# A nanobody against the YqfC strand surface

A tyrosine on one of the target's strands, just after two isoleucines and a phenylalanine, gave this site its character: a ring to lean against, with backbone beside it available for hydrogen bonds. The target was sporulation protein YqfC from Anaerofustis, possibly just one domain of it. Every structure and change in binding here was computed, not measured.

Target sequence: MKNFINDTKEKLTKSLQLPEEILLEKLNIEIMGNEKMNIINHKGIIFYSPENIRINTSSGLLSINGKDLLLSTLISEELIIEGQITSIEYII

Starting nanobody: QVQLQESGGGLVQAGGSLKLSCTASGLTDNTIILGWFRQIARKKREFVASIDLIGGYTNYLDSVKGRFIISRDDAKNTLYLQMNSLKPEDTAVYYCAATVILNPDDPRDVENYWGQGTQVTVSS

The two are predicted to dock like this:
């Protein structure tokens, strides 16, 4: 049988606080349609323009291409990119 | 108006070192990234090193990591790139860059400023 008490405590912790990825320091990338992208626990912004945003991550260098791109959240642990996203690629 | 001027390029033998300087005027507290890029002939301009002033991260192209060191002197408004253990494939025009949010109420109003570049040539 699984440990139900520990699973319940973990779920309550998530519902009452910061996203799990911030607490666990894991890279997480969420894409909402082609207009919004949320990146948690990145390792810094390398380049920023309305056509291209490049971000270092634990999984590699991430390049986001698009039109009218902006960083709507600029804190060290969380980036939110808004605009018209046309491609997303890792540069190796 | 932000203006960037590189210096310190030149000819160096493989295994040698150079230190590039970038003097800046007009940088504001809205500057969010300072960096170095390079252009190898017939190729796209590529990232070399940067300082993310929001998060405090320093980042490097994998092929230069451990050999190149980016740093800054705020009192002199100067960005540096110390290049050690130079290889012929490091031969390029090196550009200093600054990313500035021109309107803090609208982060889409961003400008990238570039210097005119300095040639680094590494002979074998």
């Amino acid at each position: 049988m699984k440990n139900f008490i520990n699973d319940t405590k973990e779920k309550l912790t998530k519902s009452l606080q910061l996203p799990e990825e911030i607490l666990l320091e894991k890279l997480n990338i969420e894409i909402m349609g082609n207009e919004k992208m949320n990146i948690i626990n990145h390792k810094g912004i390398i380049f920023y323009s309305p056509e291209n945003i490049r971000i270092n991550t634990s999984s590699g260098l991430l390049s986001i291409n698009g039109k009218d791109l902006l960083l709507s959240t600029l804190i060290s642990e969380e980036l939110i990119i808004e605009g018209q996203i046309t491609s997303i690629e890792y540069i190796i | 108006q932000v203006q960037l001027q590189e210096s310190g390029g030149g000819l160096v033998q493989a295994g040698g070192s150079l230190k590039l300087s970038c003097t800046a005027s007009g940088l504001t507290d809205n500057t969010i990234i300072l960096g170095w890029f390079r252009q190898i002939a017939r190729k796209k301009r590529e990232f070399v090193a940067s300082i993310d002033l929001i998060g405090g991260y320093t980042n490097y192209l994998d092929s230069v990591k451990g050999r190149f060191i980016i740093s800054r002197d705020d009192a002199k408004n100067t960005l540096y790139l110390q290049m050690n253990s130079l290889k012929p494939e490091d031969t390029a025009v090196y550009y200093c860059a600054a990313t500035v949010i021109l309107n803090p109420d609208d982060p889409r109003d961003v400008e990238n400023y570039w210097g005119q570049g300095t040639q680094v040539t590494v002979s074998s």

Numbering ran sequentially along each chain, without an antibody scheme. The binder's CDR3 loop gathered around that tyrosine, target Tyr48. CDR1 and the framework covered target Ile45, Ile46 and Phe47, while CDR2 met the loop at target Lys43 and Gly44. All mutations were in the binder, each mutant being built from the running best.

## The central strand and its flanks

The first mutant changed isoleucine 32 to valine and tyrosine 57 to alanine. Ile32, in CDR1, had touched target Tyr48; Tyr57, in CDR2, had covered target Lys43 and Gly44. Carrying both, the binder was predicted to be much weaker than the starting design. No reliable pose emerged. Both mutations removed contact surface, and either might have been responsible.

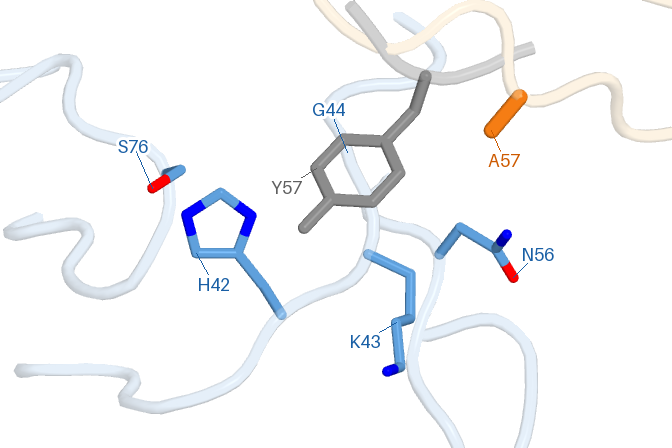
Tyrosine 57 to alanine near target Lys43 and Gly44, with the old side chain gray, the new orange and the target blue. These views use one predicted model apiece and draw its polar contacts as dashes; a bond that most other predictions lack is treated as absent in the text.

Next came threonine 99 to aspartate, at a CDR3 position resting against target Tyr48. The prediction was a regression from the running best. The binder's placement became uncertain, perhaps because a carboxylate was costly to shield from water beside an aromatic ring.

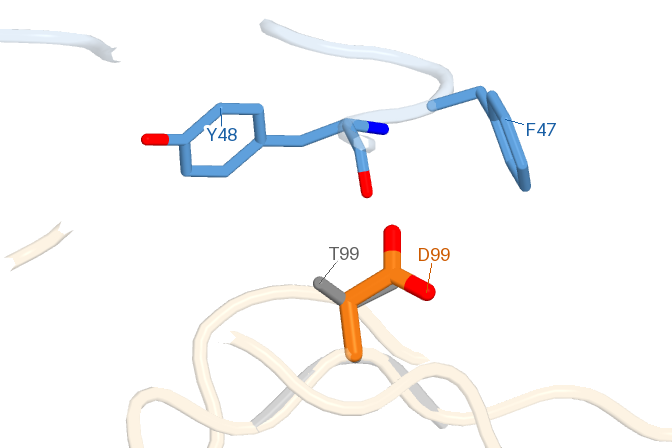
Threonine 99 to aspartate, laid onto the earlier pose, with target Phe47 and Tyr48.

Isoleucine 33 to tryptophan was paired with glycine 55 to serine. CDR1's Ile33 had nestled against target Ile45, Ile46 and Phe47; CDR2's Gly55 had only grazed target Ser76. Following these mutations, the target was expected to be bound far worse. No convincing complex formed. Tryptophan may have been too bulky, although serine could also have strained the loop.

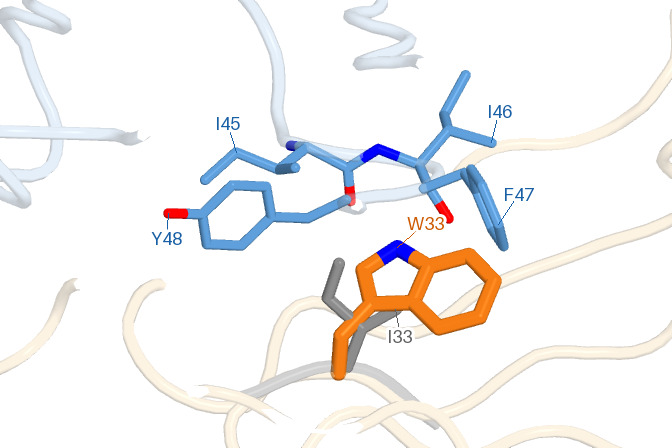
Isoleucine 33 to tryptophan, overlaid on the earlier pose, with target Ile45 through Tyr48.

Another mutant combined serine 50 to arginine with arginine 108 to phenylalanine. Ser50, in CDR2, had brushed target Ile45 and Ile46; Arg108, in CDR3, had lain against target Leu70. With this pair, the binder was probably much weaker than the running best. Its pose was unresolved. A long, charged residue near the isoleucines was one suspect, and the loss of Arg108 another.

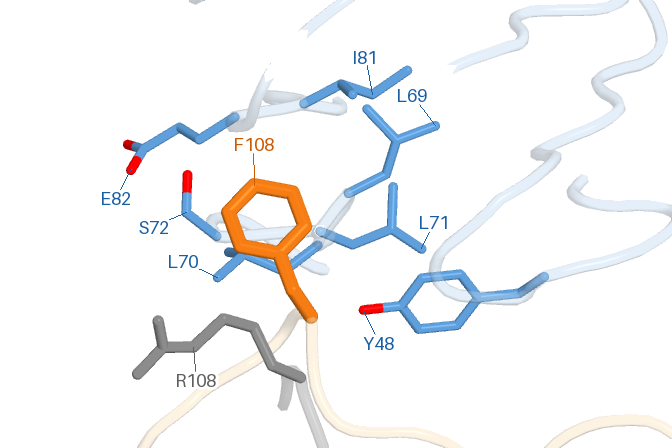
Arginine 108 to phenylalanine, set onto the earlier pose, near target Tyr48, Leu70 and Leu71.

## CDR3 at Tyr48, CDR2 at Lys43

Valine 110 to proline altered a CDR3 residue touching target Tyr48 and Pro50. This was a predicted improvement, and the mutant became the running best. Proline retained only the Tyr48 contact, so added contacts did not explain the gain. Its ring may have held the loop in a suitable shape.

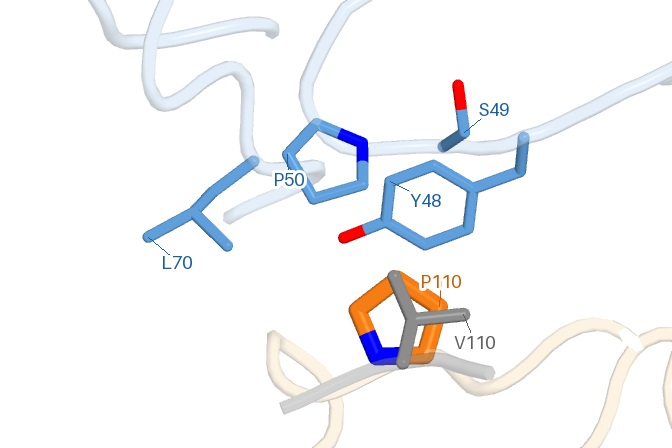
Valine 110 to proline beside target Tyr48, Ser49 and Pro50.

On that background came isoleucine 54 to leucine and proline 107 to leucine. CDR2's Ile54 had by then been touching target Ile75, while CDR3's Pro107 had skimmed target Tyr48, Leu71 and Leu74. After these mutations, the target was expected to be bound better, and both were kept. Leu54 just reached target Ile45. Leu107 settled against target Leu71, and its backbone hydrogen-bonded to Tyr48, as Pro107's had in the starting design. The leucine-to-leucine contact plausibly helped, but neither mutation was tested alone.

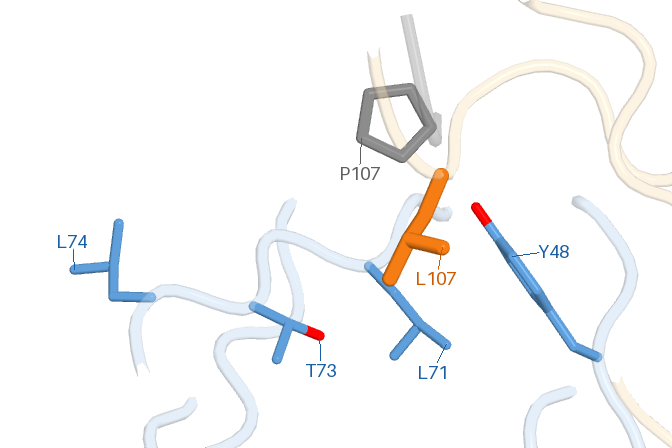
Proline 107 to leucine with target Tyr48, Leu71 and Leu74.

Tyrosine 57 to glycine arrived with threonine 99 to asparagine. The tyrosine had still covered target Lys43 and Gly44, while the threonine had only lightly met target Tyr48. Carrying these, the binder was predicted to be far weaker than the running best. No trustworthy pose remained. Glycine removed the ring and might have loosened CDR2, but asparagine's share was unknown.

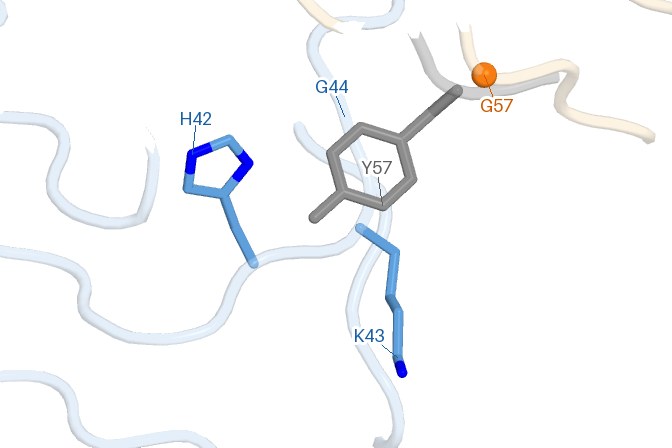
Tyrosine 57 to glycine, laid onto the earlier pose, with target His42, Lys43 and Gly44.

Then tyrosine 57 to lysine, again opposite target Lys43 and Gly44, accompanied leucine 107 to isoleucine, at the contact with target Tyr48 and Leu71. The computed result was a large regression. The binder could not be placed with confidence. Lysine might have repelled target Lys43, or isoleucine's branch near the backbone might have disturbed the hydrogen bond.

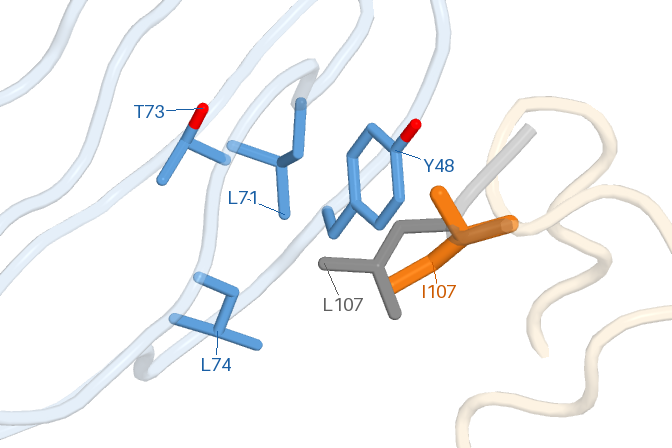
Leucine 107 to isoleucine near target Tyr48, Leu71 and Leu74.

## The His42 loop and the hydrophobic patches

Serine 50 to glycine came with tyrosine 57 to phenylalanine. The serine had been in faint contact with target Ile45 and Ile46, the tyrosine against target Lys43 and Gly44. Following this pair, the target was predicted to be bound better, making this the running best. Gly50 had no steady contact, while Phe57 kept both neighbours and added target His42. The tyrosine hydroxyl seemed dispensable, though the credit could not be divided between the mutations.

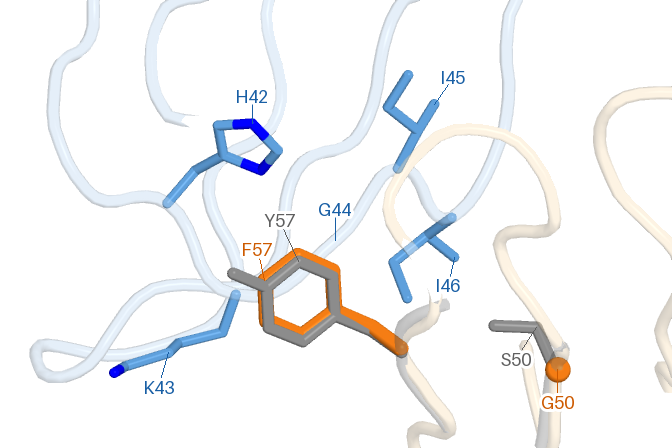
Tyrosine 57 to phenylalanine and serine 50 to glycine, with target His42 through Ile46.

Arginine 108 to methionine revisited the contact with target Leu70. With methionine, the binder was probably much weaker than the running best. No dependable pose appeared. A leucine neighbour might have seemed to invite a nonpolar residue, yet neither this nor the earlier phenylalanine mutant held up. Arginine's charged tip may have mattered, although the contacts did not show how.

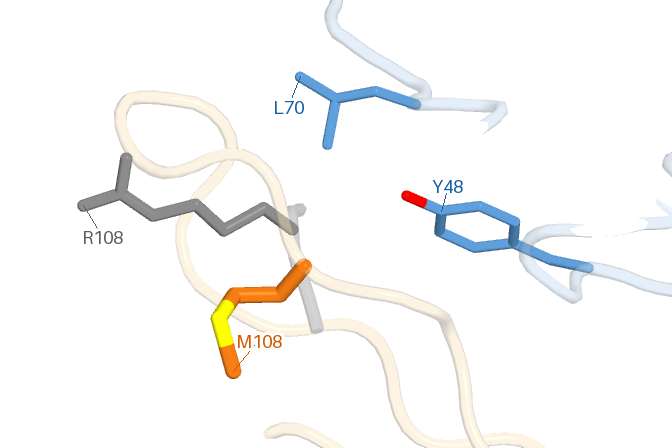
Arginine 108 to methionine, overlaid on the earlier pose, with target Tyr48 and Leu70.

Isoleucine 33 to lysine changed the residue cradled by target Ile45, Ile46 and Phe47. The prediction was a steep regression. The complex lost definition, probably because a charge replaced a compact hydrophobic group. Together with the tryptophan mutant, this suggested that both polarity and size mattered here.

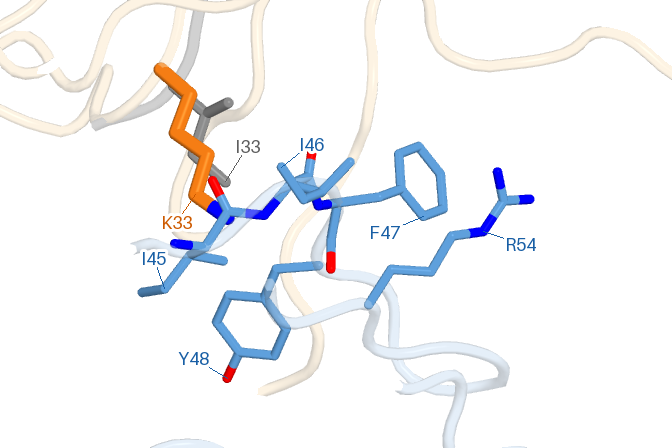
Isoleucine 33 to lysine, set onto the earlier pose, with target Ile45 through Tyr48 and Arg54.

Phenylalanine 57 to aspartate replaced the ring spanning target His42, Lys43 and Gly44. After this mutation, the target was expected to be bound worse than by the running best. Aspartate still touched Lys43 and Gly44 but lost His42. Broad coverage apparently counted for more than a negative charge near the lysine.

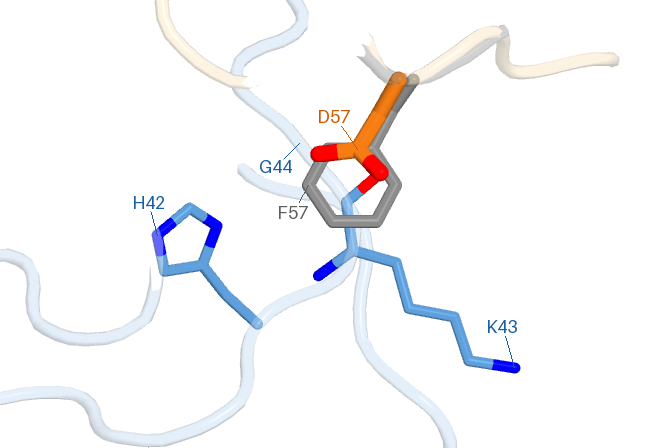
Phenylalanine 57 to aspartate beside target His42, Lys43 and Gly44.

## The target backbone, Pro50 and Asn56

Aspartate 52 to valine changed a CDR2 residue that had touched target Gly44 and Ile45 and hydrogen-bonded to the latter's backbone. Carrying valine, the binder was predicted to be far weaker. No credible pose was found. Valine's side chain could not accept that hydrogen bond, likely leaving a target amide without a partner.

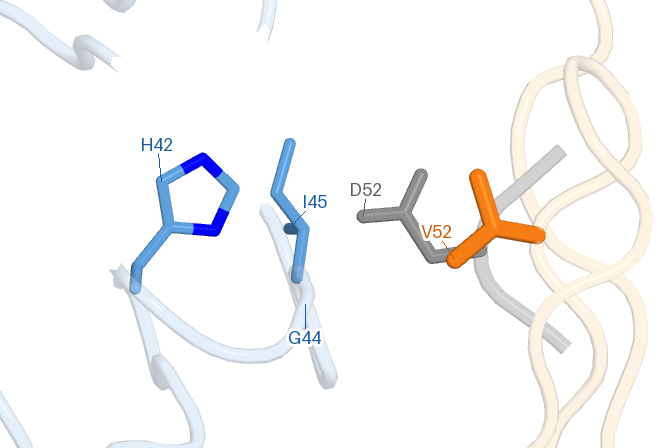
Aspartate 52 to valine, laid onto the earlier pose, with target His42, Gly44 and Ile45.

Phenylalanine 57 to histidine was combined with proline 110 to tyrosine. Phe57 had covered target His42 through Gly44; Pro110 had by now been lying along target Tyr48, Ser49 and Pro50. The computed outcome was a major regression. The binding arrangement became unclear. A more polar ring at 57, or more bulk and backbone freedom at 110, could have explained it.

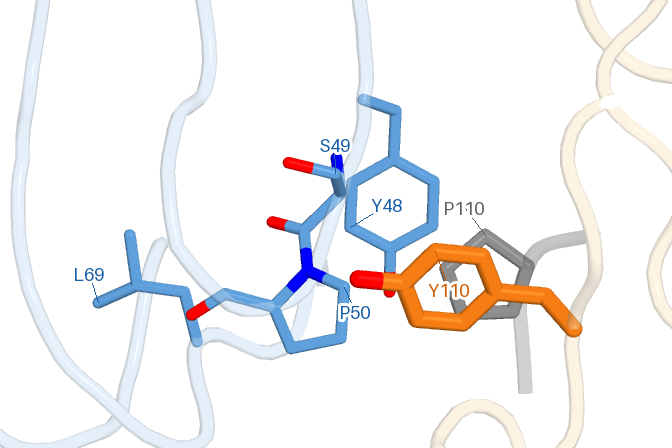
Proline 110 to tyrosine near target Tyr48, Ser49 and Pro50.

Asparagine 59 to glutamine lengthened a CDR2 residue that had hydrogen-bonded to target Asn56 and the backbone of target Lys43, while touching target Ile46. Following this mutation, the target was expected to be bound far worse. No firm pose resulted. The amide was unchanged, so one extra methylene probably put it out of register with its partners.

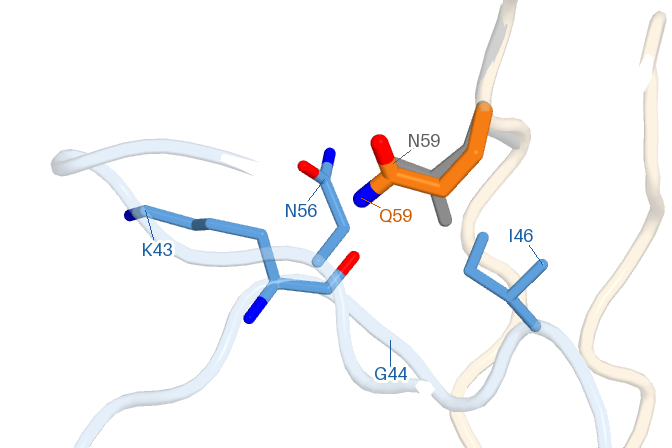
Asparagine 59 to glutamine, overlaid on the earlier pose, with target Lys43, Ile46 and Asn56.

Asparagine 59 to tyrosine altered that same network, alongside isoleucine 101 to leucine, a CDR3 contact with target Tyr48. With both, the binder was probably much weaker than the running best. Its position was again uncertain. Tyrosine was unlikely to reproduce the short amide's bonds, leaving the leucine's effect unknown.

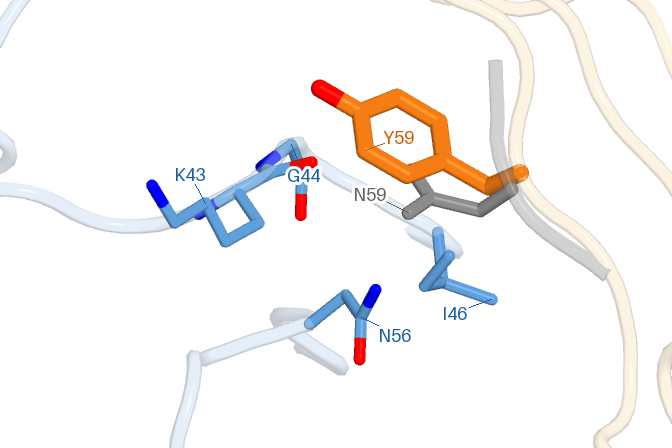
Asparagine 59 to tyrosine, set onto the earlier pose, with target Lys43, Ile46 and Asn56.

## The whole interface

The best design carried serine 50 to glycine, isoleucine 54 to leucine, tyrosine 57 to phenylalanine, proline 107 to leucine and valine 110 to proline. It was predicted to bind far better than the start, with moderate confidence in the modelled interface.

Final sequence: QVQLQESGGGLVQAGGSLKLSCTASGLTDNTIILGWFRQIARKKREFVAGIDLLGGFTNYLDSVKGRFIISRDDAKNTLYLQMNSLKPEDTAVYYCAATVILNPDDLRDPENYWGQGTQVTVSS

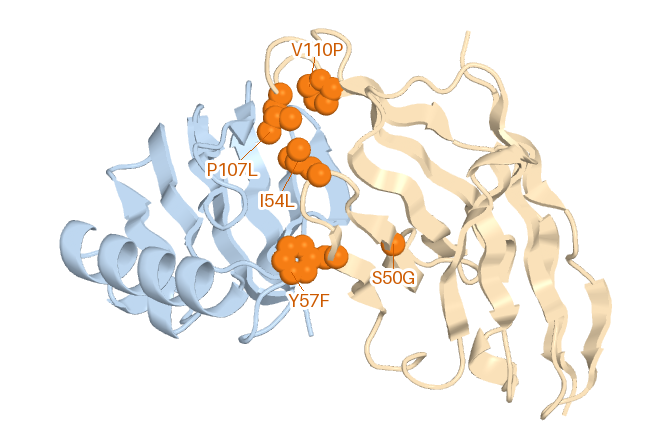
The final complex, target pale blue and binder pale orange, with side chains that differ from the start as orange spheres.

The predictions favored hydrophobic cover over the target's central strand, secured by short polar side chains. The binder's Ile33 suited target Ile45 through Phe47, supported by its own unmutated framework residues Phe47 and Trp114. Around target Tyr48, the favored binder had Ile101, a rigid Pro110, Asn112 bonding to the backbone, and Leu107 reaching target Leu71. At CDR2, the predictions favored Asp52 and Asn59 for hydrogen bonds to the target backbone, and a phenylalanine at 57 across target His42 through Gly44.

They argued against charge at binder positions 33 and 99, aspartate at 57, removing the carboxylate at 52, and lengthening Asn59. They also favored keeping the binder's Arg108 beside target Leu70, where a nonpolar replacement did not suffice.